Researcher: The target is the secondary thiamine-phosphate synthase enzyme from Candidatus Curtissbacteria.

Target sequence: MIYKFSIATSKKRELLDITESIAGQVEKSKIKEGTVLVFALHTTCSVIISEVEDNLEKDIISYLETEGPKGPFRHSHGNLKVHDKLHVNQSHTPAHLMSATIGQSQVIPVSGGKLLLGTWQRICLLELDGPRIRKVVVQVLR

Starting minibinder: DVPFGDLTDEEREAIRRLLALFRRDGAGEHVYVVLFKRSDGDSLELYVWVNKNGRVTRVRRRVRKKQ

Predicted complex (target, then binder):
């Protein structure tokens, strides 16, 4: 079973707790035992498991900005409008590299009709190139 | 469901940003999730139904208390 939903992100980089949105789809599926694939249909955001706490979010983003990829870059994803291209092209490549390194999916067990997560584990969308509409797939597997 | 007249200013701004992204990115008719933290530290999830014409038809709210 495949469910889709979209998330409107609001910042260039942010960590969004989507656990309850995923849990809602598991509940609708009525599965008791199985596996959930959470998959973002994008190359500039990621899906991670993390604790959700404001200072940790700041530390994660600071880490990525400080230790993440530096230019110069060869990739260009040009806007057809000439006068906007220079800024847009340079801003996207770090997000592509981070997303490719971190990944766009997580696999979570389902037991007793619930996501089998540890006390501090939340399923998070990591926005790396926002604000954007992000499509997320939830696939329930027996 | 949240009646449209009961939306807070924060919620209206979040929906306005969603609709701007909807138009910019060419998104289709769907349910959209908007997540943000309120000033009191609680997290808010809005579920916003947007039709193919870019109009909001339904809103649901879920508030999650800060732990």
């Amino acid at each position: 079973m495949i469910y889709k939903f979209s998330i409107a992100t609001s910042k260039k980089r942010e960590l969004l707790d989507i656990t309850e949105s995923i849990a809602g789809q598991v509940e609708k599926s009525k599965i008791k035992e199985g596996t959930v694939l959470v998959f973002a249909l994008h190359t500039t955001c990621s899906v991670i498991i993390s604790e959700v706490e404001d200072n940790l979010e700041k530390d994660i983003i600071s880490y990525l900005e400080t230790e993440g990829p530096k230019g110069p870059f060869r990739h260009s994803h040009g806007n057809l409008k000439v006068h906007d291209k220079l800024h847009v092209n340079q801003s996207h490549t770090p997000a592509h590299l981070m997303s490719a390194t971190i990944g766009q999916s997580q696999v979570i067990p389902v037991s007793g009709g619930k996501l089998l997560l540890g006390t501090w584990q939340r399923i998070c969308l990591l926005e790396l190139d926002g604000p954007r509409i992000r499509k997320v797939v939830v696939q329930v597997l027996r | 469901d949240v009646p449209f007249g009961d939306l807070t200013d924060e919620e209206r701004e979040a929906i306005r940003r969603l609709l701007a992204l909807f138009r910019r990115d060419g998104a289709g008719e769907h349910v959209y999730v908007v997540l943000f933290k309120r000033s009191d530290g609680d997290s808010l999830e809005l579920y916003v139904w947007v039709n193919k014409n870019g109009r909001v038809t339904r809103v649901r709210r879920r508030v999650r208390k800060k732990q």

Modeller: All structures and binding effects here are computed predictions, not measurements.

Researcher: My claim for the first round is that the binder replacement E45I improves predicted binding. Agree or disagree?

Modeller: Disagree; it's about equal, so the starting design remains the baseline. On the binder's second strand, E45 only grazes target D17, E20 and S21. Isoleucine rests against E20, and binder V33 gains contact with target I7, with no evident net benefit.

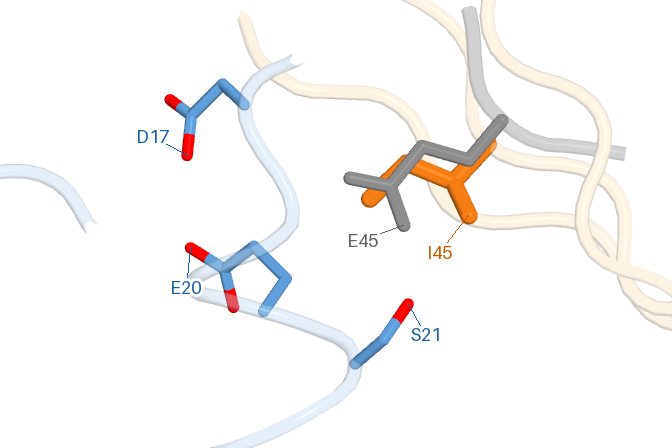
E45I beside target D17, E20 and S21, with the old side chain gray, the new one orange and target residues blue. Here and below, any dashes link polar atoms that lie close in one sampled model; the text counts only contacts that most of the models share.

Researcher: Is E45N tolerated without loss of affinity?

Modeller: No, predicted affinity is lost. The variant has no reliable bound arrangement, and glutamate's faint contacts don't explain why. Asparagine generally suits strands less well than isoleucine, which may matter here.

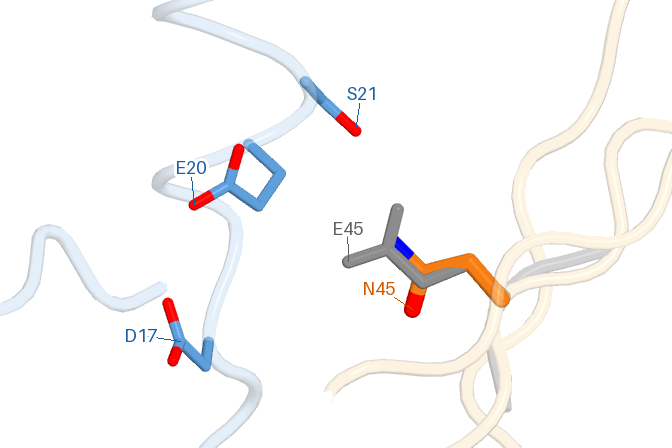
E45N laid onto the earlier design's pose, near target D17, E20 and S21.

Researcher: Is L18V+Y32S likely to hurt the interaction?

Modeller: Yes, it is predicted to hurt. L18, in the binder's first helix, touches target A8, while Y32, on its first strand, lies against target S6 and I133. The variant's placement is uncertain. Smaller side chains could leave gaps, but this round cannot apportion the loss.

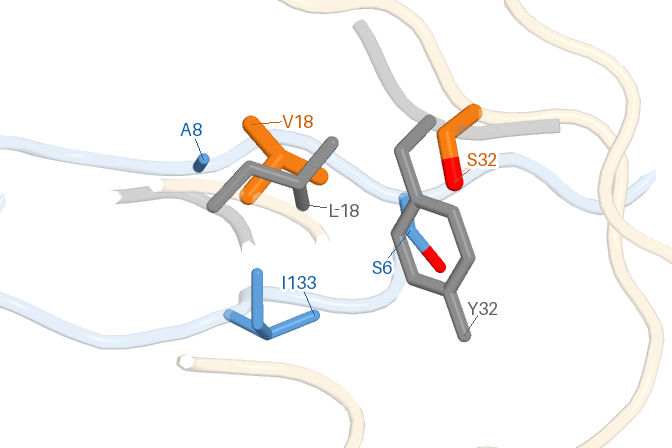
L18V+Y32S with target S6, A8 and I133.

Researcher: Is K37Q+E45H an upgrade over the baseline?

Modeller: No, it's a predicted downgrade, with no dependable picture of the new contacts. Binder K37 forms a salt bridge with target D54, which neutral glutamine cannot preserve. That is a plausible cost, though histidine in place of the peripheral E45 may also contribute.

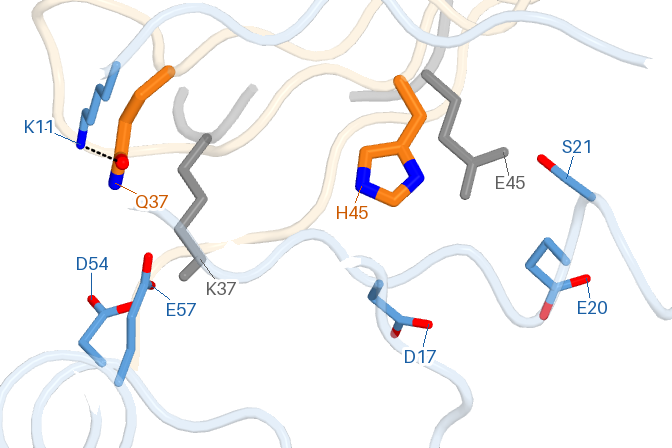
K37Q+E45H with target K11, D17, E20, S21, D54 and E57.

Researcher: How does V33L affect the thermodynamic favourability of binding?

Modeller: It goes up in the prediction, and L33 joins the baseline. Both residues make backbone hydrogen bonds with target S6 and A8, pairing the binder's first strand with a target strand. Valine touches target F5, whereas leucine meets I7, so its longer hydrophobic side chain may fit this surface better. Binder R24 also ends up near the similarly charged target R132.

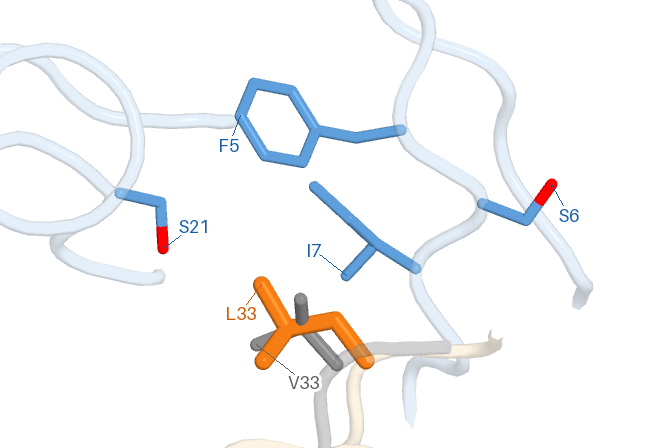
V33L with target F5, S6, I7 and S21.

Researcher: Give a verdict on L21A+K37E: tighter, looser or the same?

Modeller: Far looser, as predicted, with no trustworthy pose. From the binder's helix, L21 covers target P131, R132 and I133, a patch alanine is probably too short to fill. K37E also turns the partner of target D54 negative. Either or both could be responsible.

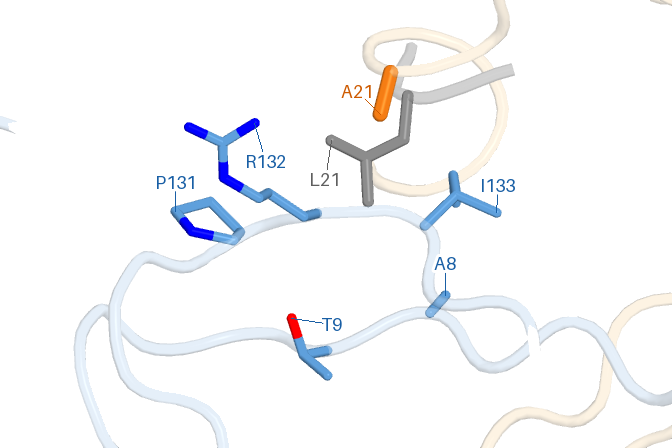
L21A with target A8, T9, P131, R132 and I133.

Researcher: I claim Y32A makes a better binder than the baseline. Do you agree?

Modeller: I disagree; it is predicted to bind far worse. Alanine removes the ring that lies against target S6 and I133. The resulting arrangement is unclear, but losing that broad surface is the likely cause.

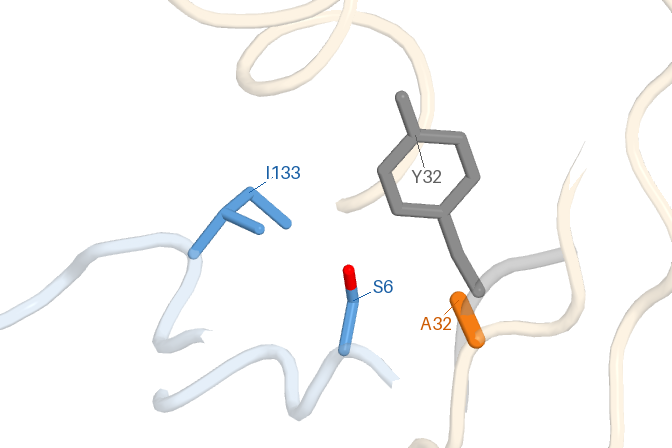
Y32A with target S6 and I133.

Researcher: Can the binder take L18M without losing affinity?

Modeller: No, computed affinity falls. Leucine meets target A8, while methionine's contacts cannot be assigned reliably. Both are hydrophobic, so leucine's branched shape may matter too.

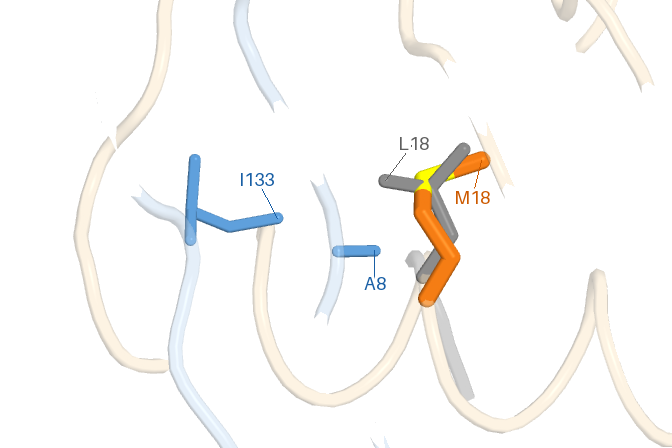
L18M with target A8 and I133.

Researcher: Would Y32S alone harm the interaction?

Modeller: Yes, the predicted harm is large, and the binder has no convincing placement. Serine retains a hydroxyl but lacks the ring that covers target S6 and I133. Like alanine, it seems too small for the job.

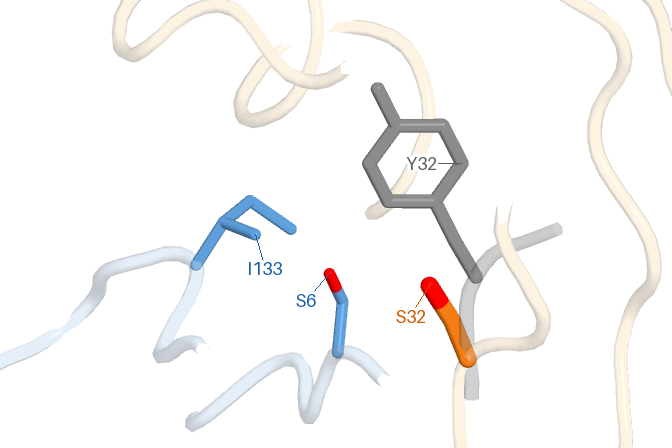
Y32S with target S6 and I133.

Researcher: Does R24Y count as an upgrade?

Modeller: No, it is modelled as a downgrade. R24, in the binder's helix, hydrogen-bonds to the backbone of target P131, despite the positive target R132 nearby. Tyrosine's position is unresolved. It would remove that repulsion, but the hydrogen bond may be worth more.

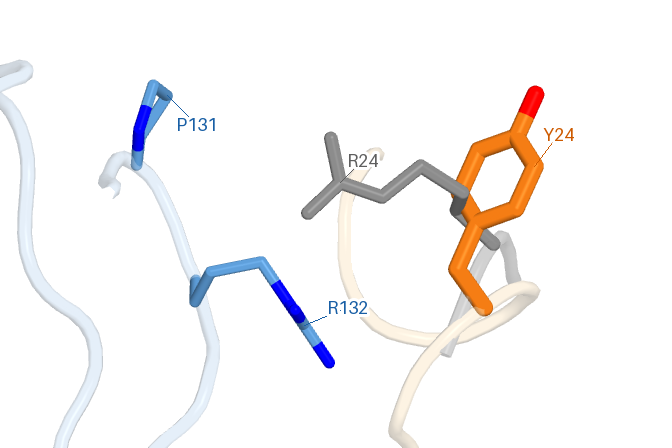
R24Y with target P131 and R132.

Researcher: What does L18E do to the favourability of binding?

Modeller: Predicted favourability goes down sharply. No clear complex emerges, but exchanging leucine for a carboxylate beside the methyl group of target A8 probably sacrifices hydrophobic contact and partly buries a charge.

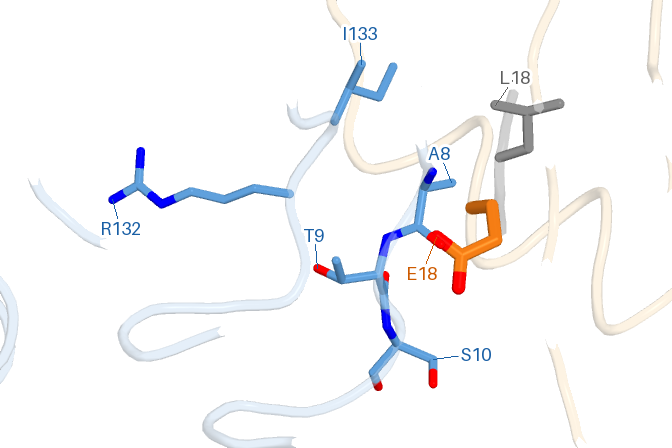
L18E laid onto the earlier design's pose, near target A8, T9, S10, R132 and I133.

Researcher: What is the verdict on D25E+H30D: tighter, looser or unchanged?

Modeller: Much tighter by prediction, and both replacements enter the baseline. Before this round, binder D25 only brushes target R132 and I133. The longer glutamate lies against both, forming a salt bridge with R132 and a hydrogen bond to the I133 backbone. Binder position 30 hydrogen-bonds to target S6 as either histidine or aspartate. The contacts change more at 25, but neither replacement appears alone, so the credit belongs to the pair.

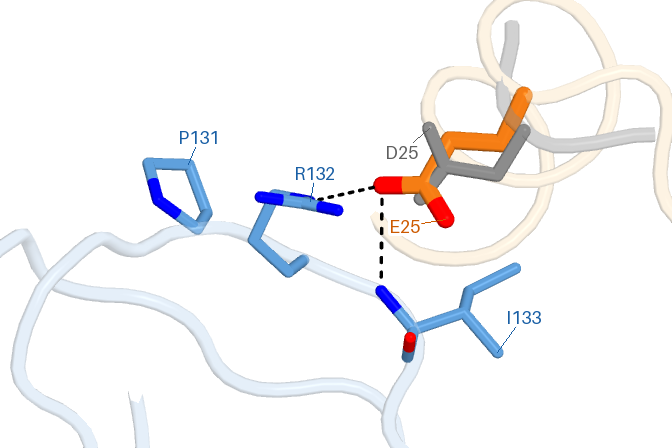
D25E with target P131, R132 and I133.

Researcher: Suppose I say L44V binds better than the baseline. Agree or disagree?

Modeller: Agree, it is predicted to bind better, and V44 is carried forward. Neither residue at this second-strand position keeps in contact with the target, although binder R62 gains a hydrogen bond to the backbone of target E20. The effect may be indirect, perhaps through valine's preference for strands.

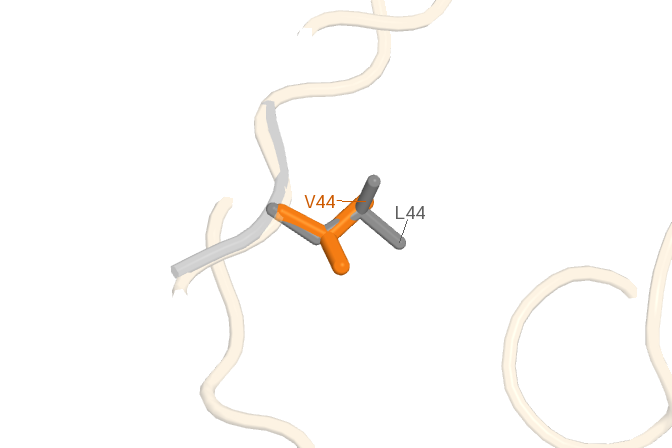
L44V, with no target residue close enough to be drawn.

Researcher: Is K37E tolerated on its own?

Modeller: No, expected affinity drops. Lysine's salt bridge with target D54 gives way to neighbouring negative charges. Trading attraction for repulsion is the likely explanation.

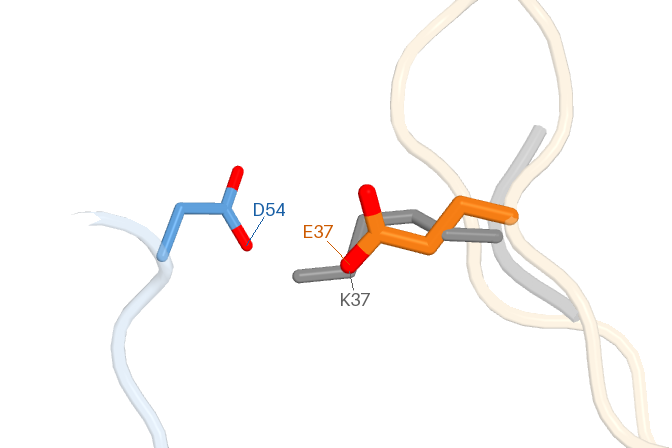
K37E with target D54.

Researcher: Is R17K likely to weaken the interaction?

Modeller: No, predicted binding stays about the same, and the baseline keeps R17. This helix arginine only skims target S10, and lysine makes no lasting contact. With the charge preserved, there seems little to lose.

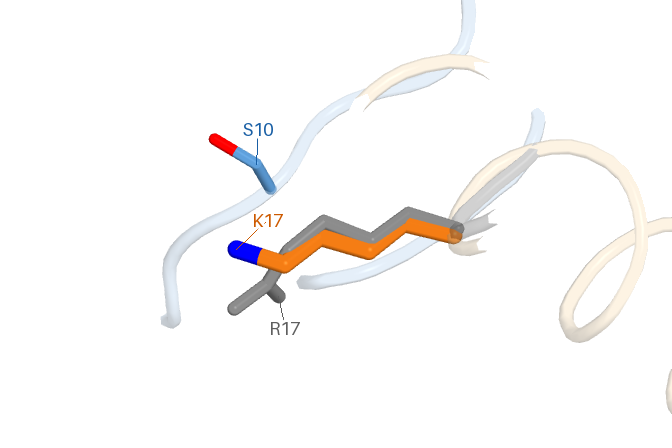
R17K with target S10.

Researcher: Would Y32H be a step up from the baseline?

Modeller: No, it's a large predicted step down. Histidine still touches target S6 and I133, but binder E25 loses its packing against I133, and binder D30 loses its hydrogen bond to S6. Binder V31 gains a backbone hydrogen bond with S6, and binder L33 meets target F5, apparently without compensating. The smaller, more polar ring may support its neighbours less well.

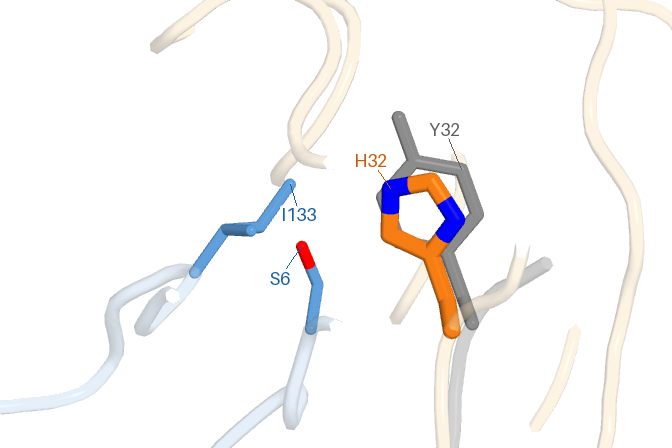
Y32H with target S6 and I133.

Researcher: Which design ranks best overall?

Modeller: The one carrying D25E+H30D+V33L+L44V. It is predicted to bind far better than the start, with a confidently modelled interface.

Its sequence: DVPFGDLTDEEREAIRRLLALFRREGAGEDVYLVLFKRSDGDSVELYVWVNKNGRVTRVRRRVRKKQ

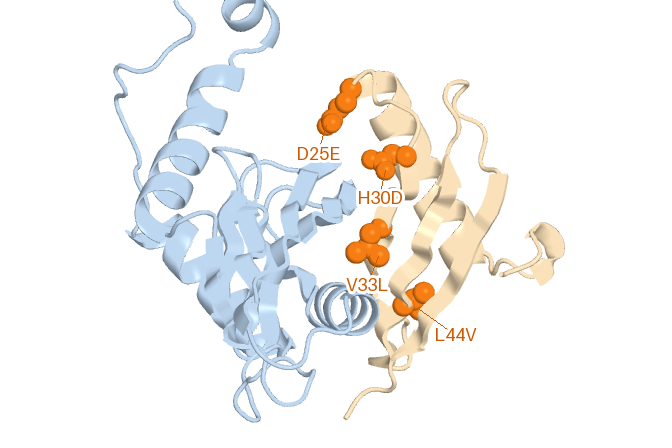
The final complex, with the target pale blue, the binder pale orange and the side chains of D25E+H30D+V33L+L44V as orange spheres.

Researcher: What does this target want from a binder?

Modeller: The predictions favour a strand whose backbone pairs with target S6 and A8, with leucine at binder 33 reaching target I7 and tyrosine at binder 32 covering target S6 and I133. Alongside it, they favour helix leucines at 18 and 21, against target A8 and the P131 to I133 stretch, though L21 is only changed as part of a pair.

Around that centre, they favour binder R24 bonding to the target P131 backbone, and a positive binder K37 opposite target D54. Binder E25 and D30 are favoured together. In the final model, E25 touches target R132 without the salt bridge and still bonds to the I133 backbone, while D30 bonds to target S6 and forms a salt bridge with target K135. Valine is preferred to leucine at binder 44, away from direct contact. Binder L35, Y47, R62 and R64 meet target L16, S21, E20 and D17 respectively, but no round tests their importance.

The predictions argue most strongly against shrinking binder Y32, even to histidine, or putting glutamate at 18. They also discourage methionine at 18, tyrosine at 24, a negative charge at 37 and asparagine at 45.